# Fitting a helical minibinder to a DUF2203 protein

The site on this bacterial DUF2203 domain-containing protein posed a problem of mixed chemistry. Its helices presented nonpolar side chains among charged ones, while the neighboring loops combined aromatic rings, amides, charges and backbone groups available for hydrogen bonding. A 63-residue minibinder had to cover the oily surfaces without leaving polar groups stranded away from water. None of these binders was made or assayed, so every structure and binding effect described here is a prediction.

Target sequence: MTTATKYFSPAEARSTLPLVRRIVKDILDTSREMRLTAEEIDDEYIKYNPQIKKMAEDINGFIAELEEIGCFYKDWNFNIGLVDFPAVIDNKEVMLCWKSDEDDIKFFHDIDAGYSGRKPIPEDYLNF

Starting binder: MSIVKIIMALIKVEYEDSSEENLEELEEELEKLADIRGNLSDEEYSDKFEKIMKAFLEKREKQ

Structure prediction before any mutation:
């Protein structure tokens, strides 16, 4: 298995954002439809339901589309949508991070810090 | 449908070859996480979720 990591500048991530927003919307819309469908099914039969399986396949496919772009879906609560874009700032690997209620990509976190360590991207790098 | 059931549906589709024992352990860990969800920020939840998934994937490599 070979996987090449793409590194984004903030400008590249920003230019990708219209497509990423659309994919995240598909993920969130499909997860909402999945919940509504599952409310009509007894819990023990959910795993056999072909509509649930199809929607799970769809969501996994949308997540894979993000990975093909080079970014990673991170909101496993399926509430707002969180996406990480690998980047390098000051020769250090970081993640540019975006929540779908944010208009632009303005934050990053160190790999070690996780999302709880989000910081503003230094202004020197925003047009990079 | 609980969020854990949604996650398990996604995992079963993506990792079809997973043993029943590994899937049961994953579901149990995700339910424990769901029990404390109200005490966590979205970021804390994401970090804990990633740890649980890493452990699952490591066990899957050994099955």

In the starting model, binder helix 1 lay across the target's helices, with I6 against target M34 and R35, and L10 against target A56, I59, N60 and the loop residue F78. Binder helix 3 followed the target loops carrying W76 and Y115. Each step was applied to the current lead, the best design up to that point, and judged against it. All mutations were in the binder.

## Helix 1 and the surface from target M34 to F78

Step 1 was I6->D, replacing an isoleucine that rested on target M34 and R35. Predicted affinity decreased sharply, and the starting design remained the current lead. The variant could not be placed reliably on the target, so its contacts were unknown. Aspartate probably removed useful nonpolar surface while bringing a charge that was costly to bury, even near an arginine.

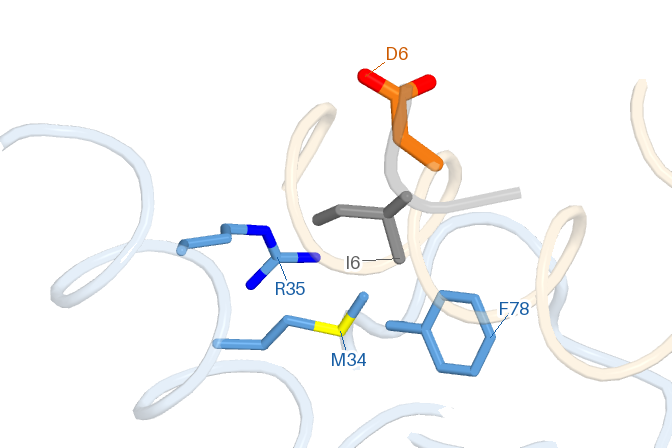
I6->D, overlaid on the earlier pose, with the old side chain in gray, the new one in orange and target M34, R35 and F78 in blue. These views use one predicted model apiece and draw its polar contacts as dashes; the description keeps to bonds found in a majority of the models.

In step 2, I7->L changed a helix 1 residue that only grazed target W76. The predicted effect was positive, and the variant became the current lead. L7 settled against target W76 and F78, and binder K5 gained contact with target D43. Since the two side chains are isomers, shape was the likely cause: leucine branches farther from the backbone and is generally more comfortable in a helix.

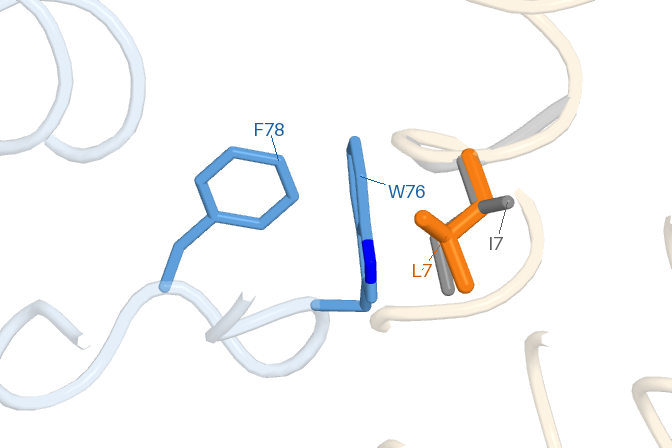
I7->L beside target W76 and F78.

Step 3 tried I6->F, where the isoleucine now touched target F78 as well as M34 and R35. Predicted affinity increased, and F6 was carried forward with L7. The ring kept those partners and extended to target S31 and I59, while binder V13 picked up target K53. A nonpolar side chain without isoleucine's branch at the beta carbon may have fitted this patch better, though the wider reach was not necessarily the cause.

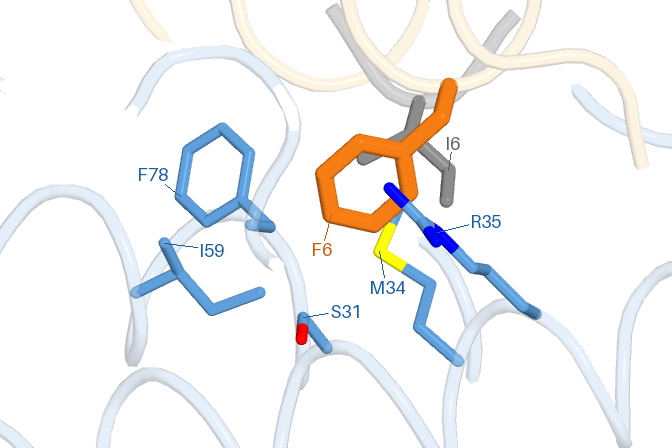
I6->F among target S31, M34, R35, I59 and F78.

Step 4, L7->I, restored the original residue in the presence of F6, where the leucine made only light contact with target W76 and F78. The predicted effect was strongly negative, so L7 stayed. I7 brushed W76 alone, and contacts disappeared between binder V13 and target K53 and between binder Y45 and target W76. The small local change did not explain so large a penalty, but the distant losses suggested that beta branching here disturbed how the whole binder sat.

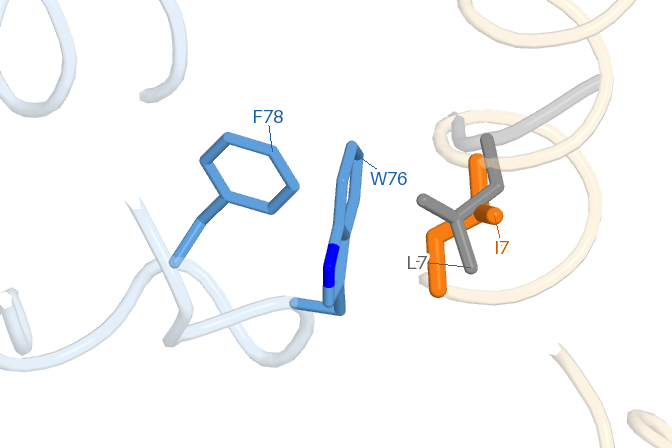
L7->I with target W76 and F78.

## Helix 3 along the target's W76 and Y115 loops

Step 5 introduced S46->F at a serine that lightly touched target K74 and W76. The mutation was expected to reduce affinity and was not kept. F46 did lie against target D75 and Y115, but binder V13 lost target K53. A bulky ring may have crowded the loop or shielded the aspartate from water, offsetting the added contact.

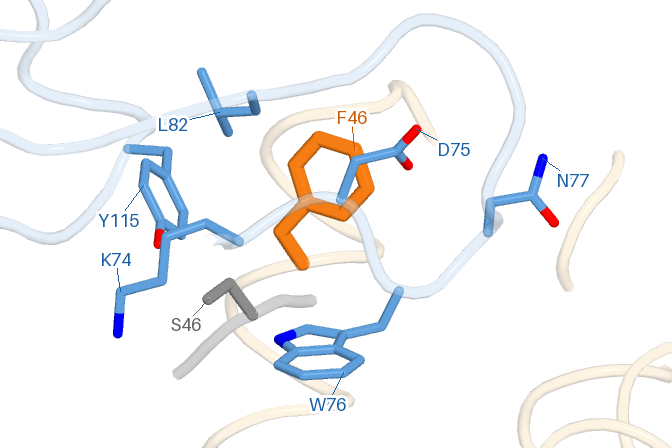
S46->F with target K74, D75, W76, N77, L82 and Y115.

Step 6 was Y45->R. The tyrosine lay against target W76 and N77 and formed a hydrogen bond to the W76 backbone. Predicted affinity decreased greatly, leaving the current lead unchanged. No dependable bound arrangement emerged for the variant. Arginine can donate hydrogen bonds, but its flexible, charged side chain was probably a poor substitute for a ring next to tryptophan.

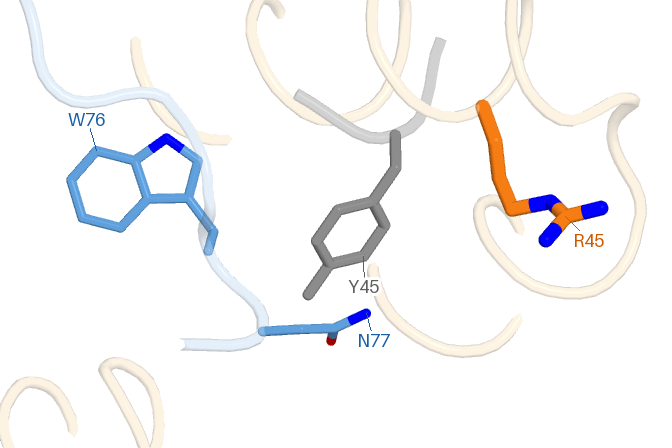
Y45->R, superimposed on the earlier pose, near target W76 and N77.

Step 7, Y45->F, removed the hydroxyl from that same tyrosine, with its packing against target W76 and N77 and its bond to the W76 backbone. This was expected to enhance affinity, and F45 joined the current lead. The ring retained both packing partners without the hydrogen bond. Target N77 lost contact with binder I3 but gained a hydrogen bond from binder R37 in helix 2, along with packing and a backbone hydrogen bond involving binder D42. The ring thus seemed to be the useful part, and dropping the hydroxyl may have let its neighbors settle around N77.

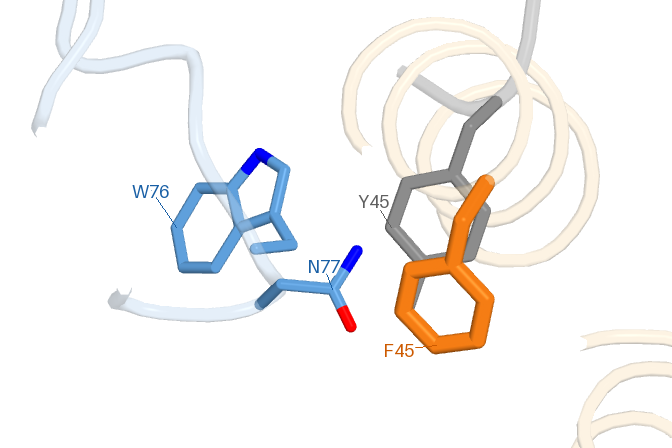
Y45->F next to target W76 and N77.

In step 8, E43->D shortened a glutamate that leaned on target Y115. Predicted affinity was essentially unchanged, and E43 was retained. The aspartate still touched Y115, suggesting that this contact did not depend on exact side-chain length.

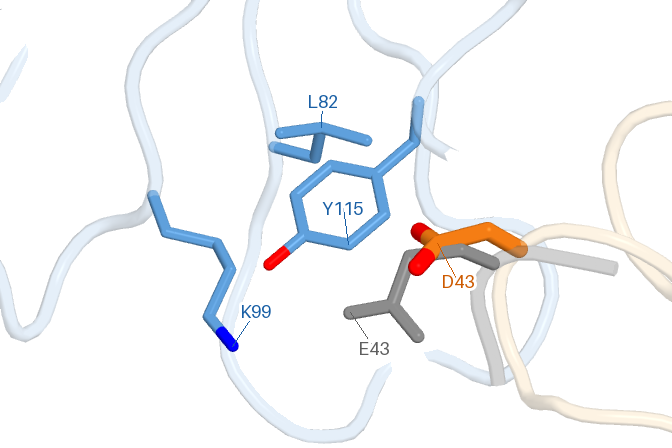
E43->D with target L82, K99 and Y115.

Step 9 combined D47->E + E61->A, both in helix 3. D47 skimmed target G114 and Y115, whereas E61 had no persistent target partner. Predicted affinity increased, and both mutations entered the current lead. E47 formed a hydrogen bond to the target Y115 backbone, A61 remained without a steady contact, and binder K5 gained a salt bridge to target D43. Glutamate's longer reach was a plausible contributor, as was alanine's preference for helices, but neither mutation was tried alone.

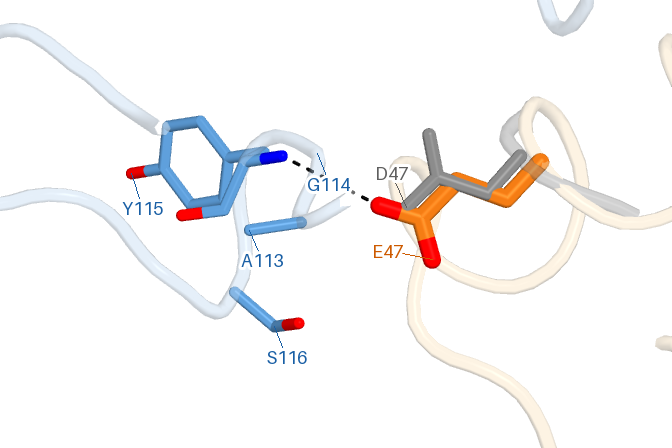
D47->E beside target A113, G114, Y115 and S116.

Step 10 made F45->K, replacing the ring that rested on target W76 and N77. The predicted effect was large and negative, and F45 stayed. The lysine found no lasting target contact. Binder R37 lost its hydrogen bond to target N77, binder D42 its packing there, and binder E50 its hydrogen bond to target W76. New contacts from binder M1 to target I46 and binder I3 to target N77 did not compensate. The ring had probably supported the polar interactions around it.

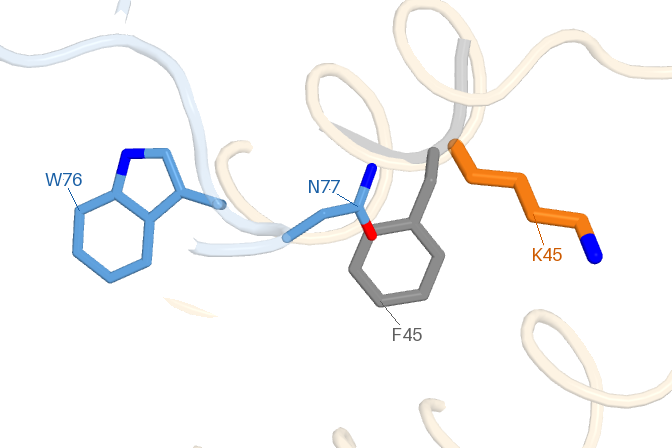
F45->K alongside target W76 and N77.

Step 11, F45->I, put an aliphatic side chain in place of the same ring against target W76 and N77. It was expected to reduce affinity substantially and was set aside. I45 touched N77 but no longer W76. Binder D42 lost its backbone hydrogen bond with N77 and moved away from the like-charged target D75, and the binder K5 salt bridge broke, although binder M1 and L7 gained packing with target I46 and F78, respectively. Hydrophobicity alone appeared insufficient at a position that suited a flat aromatic face.

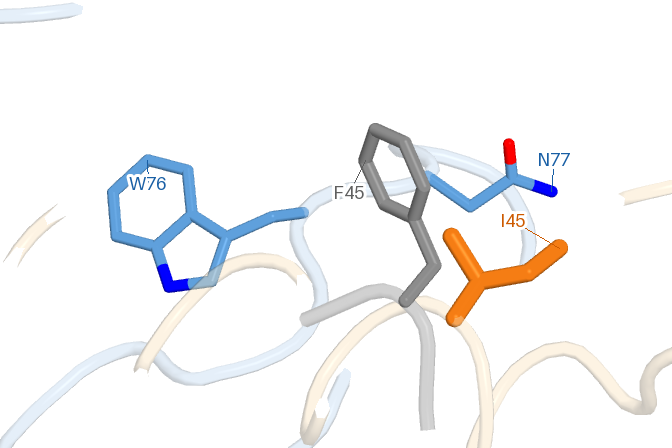
F45->I with target W76 and N77.

## Helix 1, the contact with target Y115 and a binder loop

Step 12 reversed a charge in helix 1 with K5->E, at the lysine that formed a salt bridge with target D43. The predicted effect was about neutral, and the current lead kept K5. E5 had no regular contact with the target. The bridge had probably contributed little, as is common when water competes for both partners.

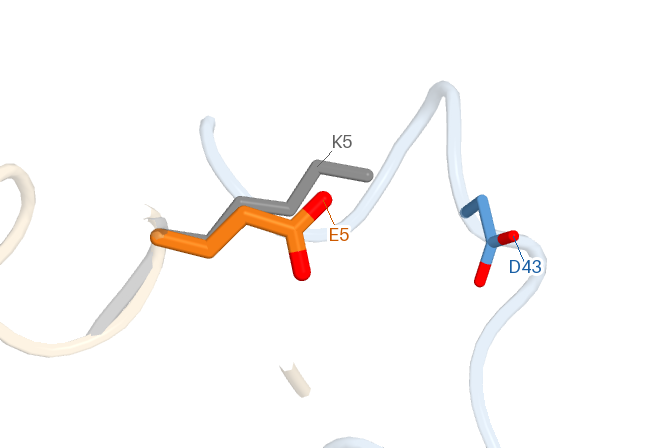
K5->E and target D43.

In step 13, E43->W placed a large aromatic group where the binder's glutamate touched target Y115. Predicted affinity stayed about level, and the mutation was not adopted. Tryptophan also rested on Y115, without acquiring another steady partner. Together with the aspartate variant, this suggested a position largely indifferent to size and charge.

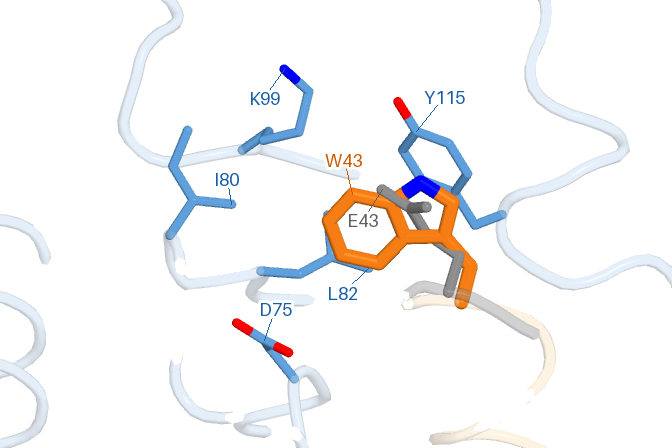
E43->W among target D75, I80, L82, K99 and Y115.

Step 14, A9->S, added a hydroxyl to a helix 1 alanine in faint contact with target M34 and A56. No appreciable change in affinity was predicted, so A9 remained. Serine brushed those residues as well as target I46 and I52. Such glancing contacts were probably too loose to reward or penalize a small polar group.

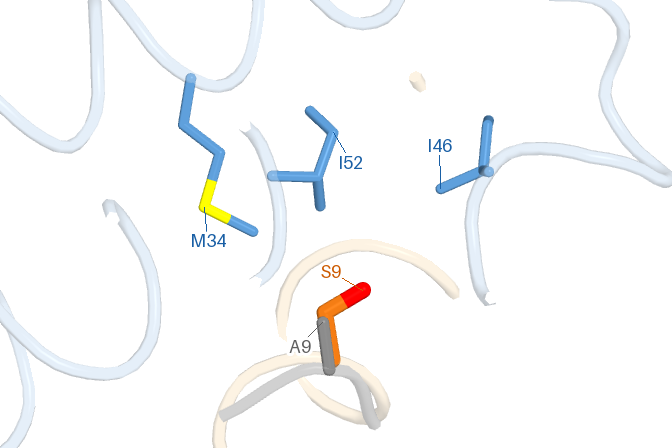
A9->S near target M34, I46 and I52.

Step 15 was S19->P, in a binder loop with no sustained target contact. The predicted effect was neutral, and S19 was kept. Proline likewise stayed clear of the target, and the loop apparently accommodated its restricted backbone.

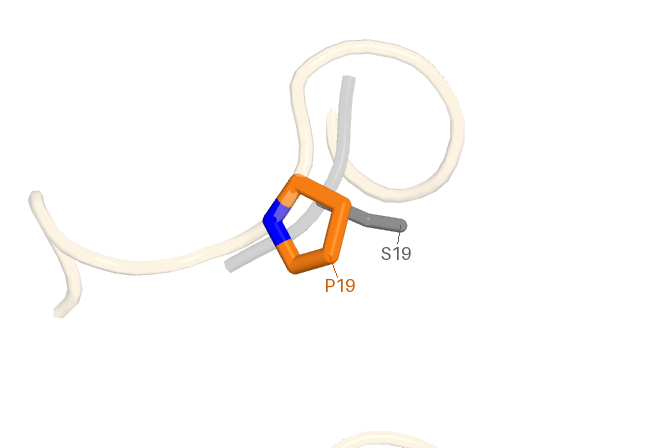
S19->P, with no target residue near enough to be shown.

## The surface around target K74, W76 and F78

Step 16 paired L7->W + D42->Q. L7 lightly touched target W76 and F78. D42, in helix 3, contacted target N77 and N79, with a backbone hydrogen bond to the former and a hydrogen bond to the latter, and sat near the like charge of target D75. Predicted affinity decreased steeply, and neither mutation was carried forward.

W7 formed a hydrogen bond to the target W76 backbone and Q42 formed one to N77, but the N79 contacts were gone. Binder S46 lost its packing and hydrogen bond with W76, the binder K5 salt bridge became a simple contact, and binder M1 reached target I46. Tryptophan may have been too bulky, or glutamine may have upset the polar network; the pair did not separate these explanations.

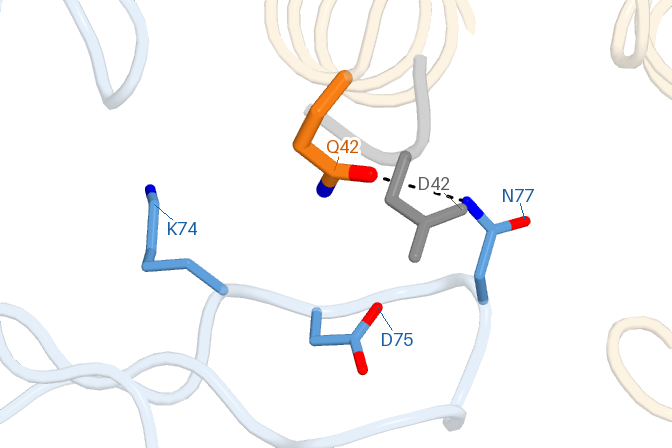
D42->Q, with the earlier binder overlaid on the new pose, near target K74, D75 and N77.

Step 17 tried F6->L, at the helix 1 ring that contacted target S31, M34, R35, I59 and F78. Predicted affinity was about the same, and F6 stayed. Leucine held only R35 and F78. Binder M1 gained target I52 and binder I3 gained target N77, while binder D42 lost its backbone hydrogen bond to N77. Position 6 therefore seemed to need neither a ring nor the broadest footprint, and a nonpolar side chain without beta branching may have been enough.

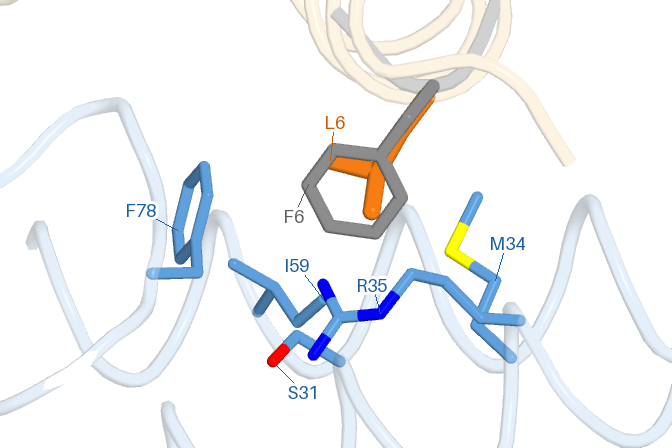
F6->L among target S31, M34, R35, I59 and F78.

Step 18 was E50->N in helix 3. The glutamate lay against target K74 and W76, making a salt bridge with the lysine and a hydrogen bond with the tryptophan. The mutation was expected to reduce affinity greatly, and E50 was retained. Asparagine scarcely reached either partner, binder D42 lost its backbone hydrogen bond to target N77, and binder S46 lost its packing against W76. Both charge and length may have mattered, since this substitution changed them together.

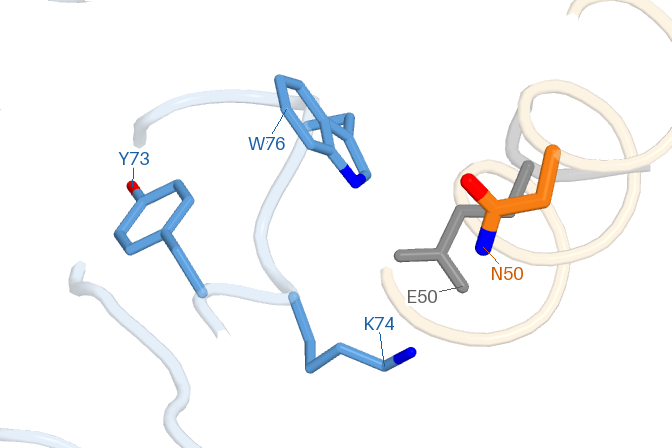
E50->N beside target Y73, K74 and W76.

## The interface as a whole

The best design was the lead established in step 9, carrying I6->F + I7->L + Y45->F + D47->E + E61->A. Its predicted affinity was far higher than that of the starting binder.

Final binder: MSIVKFLMALIKVEYEDSSEENLEELEEELEKLADIRGNLSDEEFSEKFEKIMKAFLEKRAKQ

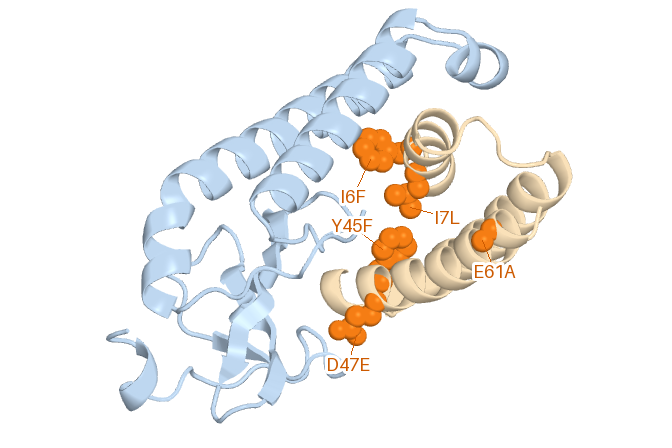
The final complex, with the target in pale blue, the binder in pale orange and the side chains that differ from the start as orange spheres.

On binder helix 1, the predictions favored nonpolar side chains without beta branching: phenylalanine or leucine at position 6, against target R35 and F78, and leucine at position 7, near target W76. Binder L10 and V13 extended this face but were never varied.

On helix 3, they favored an aromatic ring at position 45, preferably phenylalanine, against target W76 and N77, and glutamate at position 50 to reach target K74 and W76. Serine at position 46, which bonded to the target backbone, was preferred to a bulky ring. Glutamate at position 47 was favored in combination with alanine at 61. Binder positions 5, 9, 19 and 43 tolerated the substitutions tried without predicted gain.

The predictions argued against aspartate at binder position 6, isoleucine at 7, a positively charged side chain or isoleucine at 45, phenylalanine at 46, a short neutral amide at 50, and the pairing of W7 with Q42. Overall, they favored well-fitted nonpolar side chains around target W76 and F78, bordered by polar groups able to reach their partners on the loops.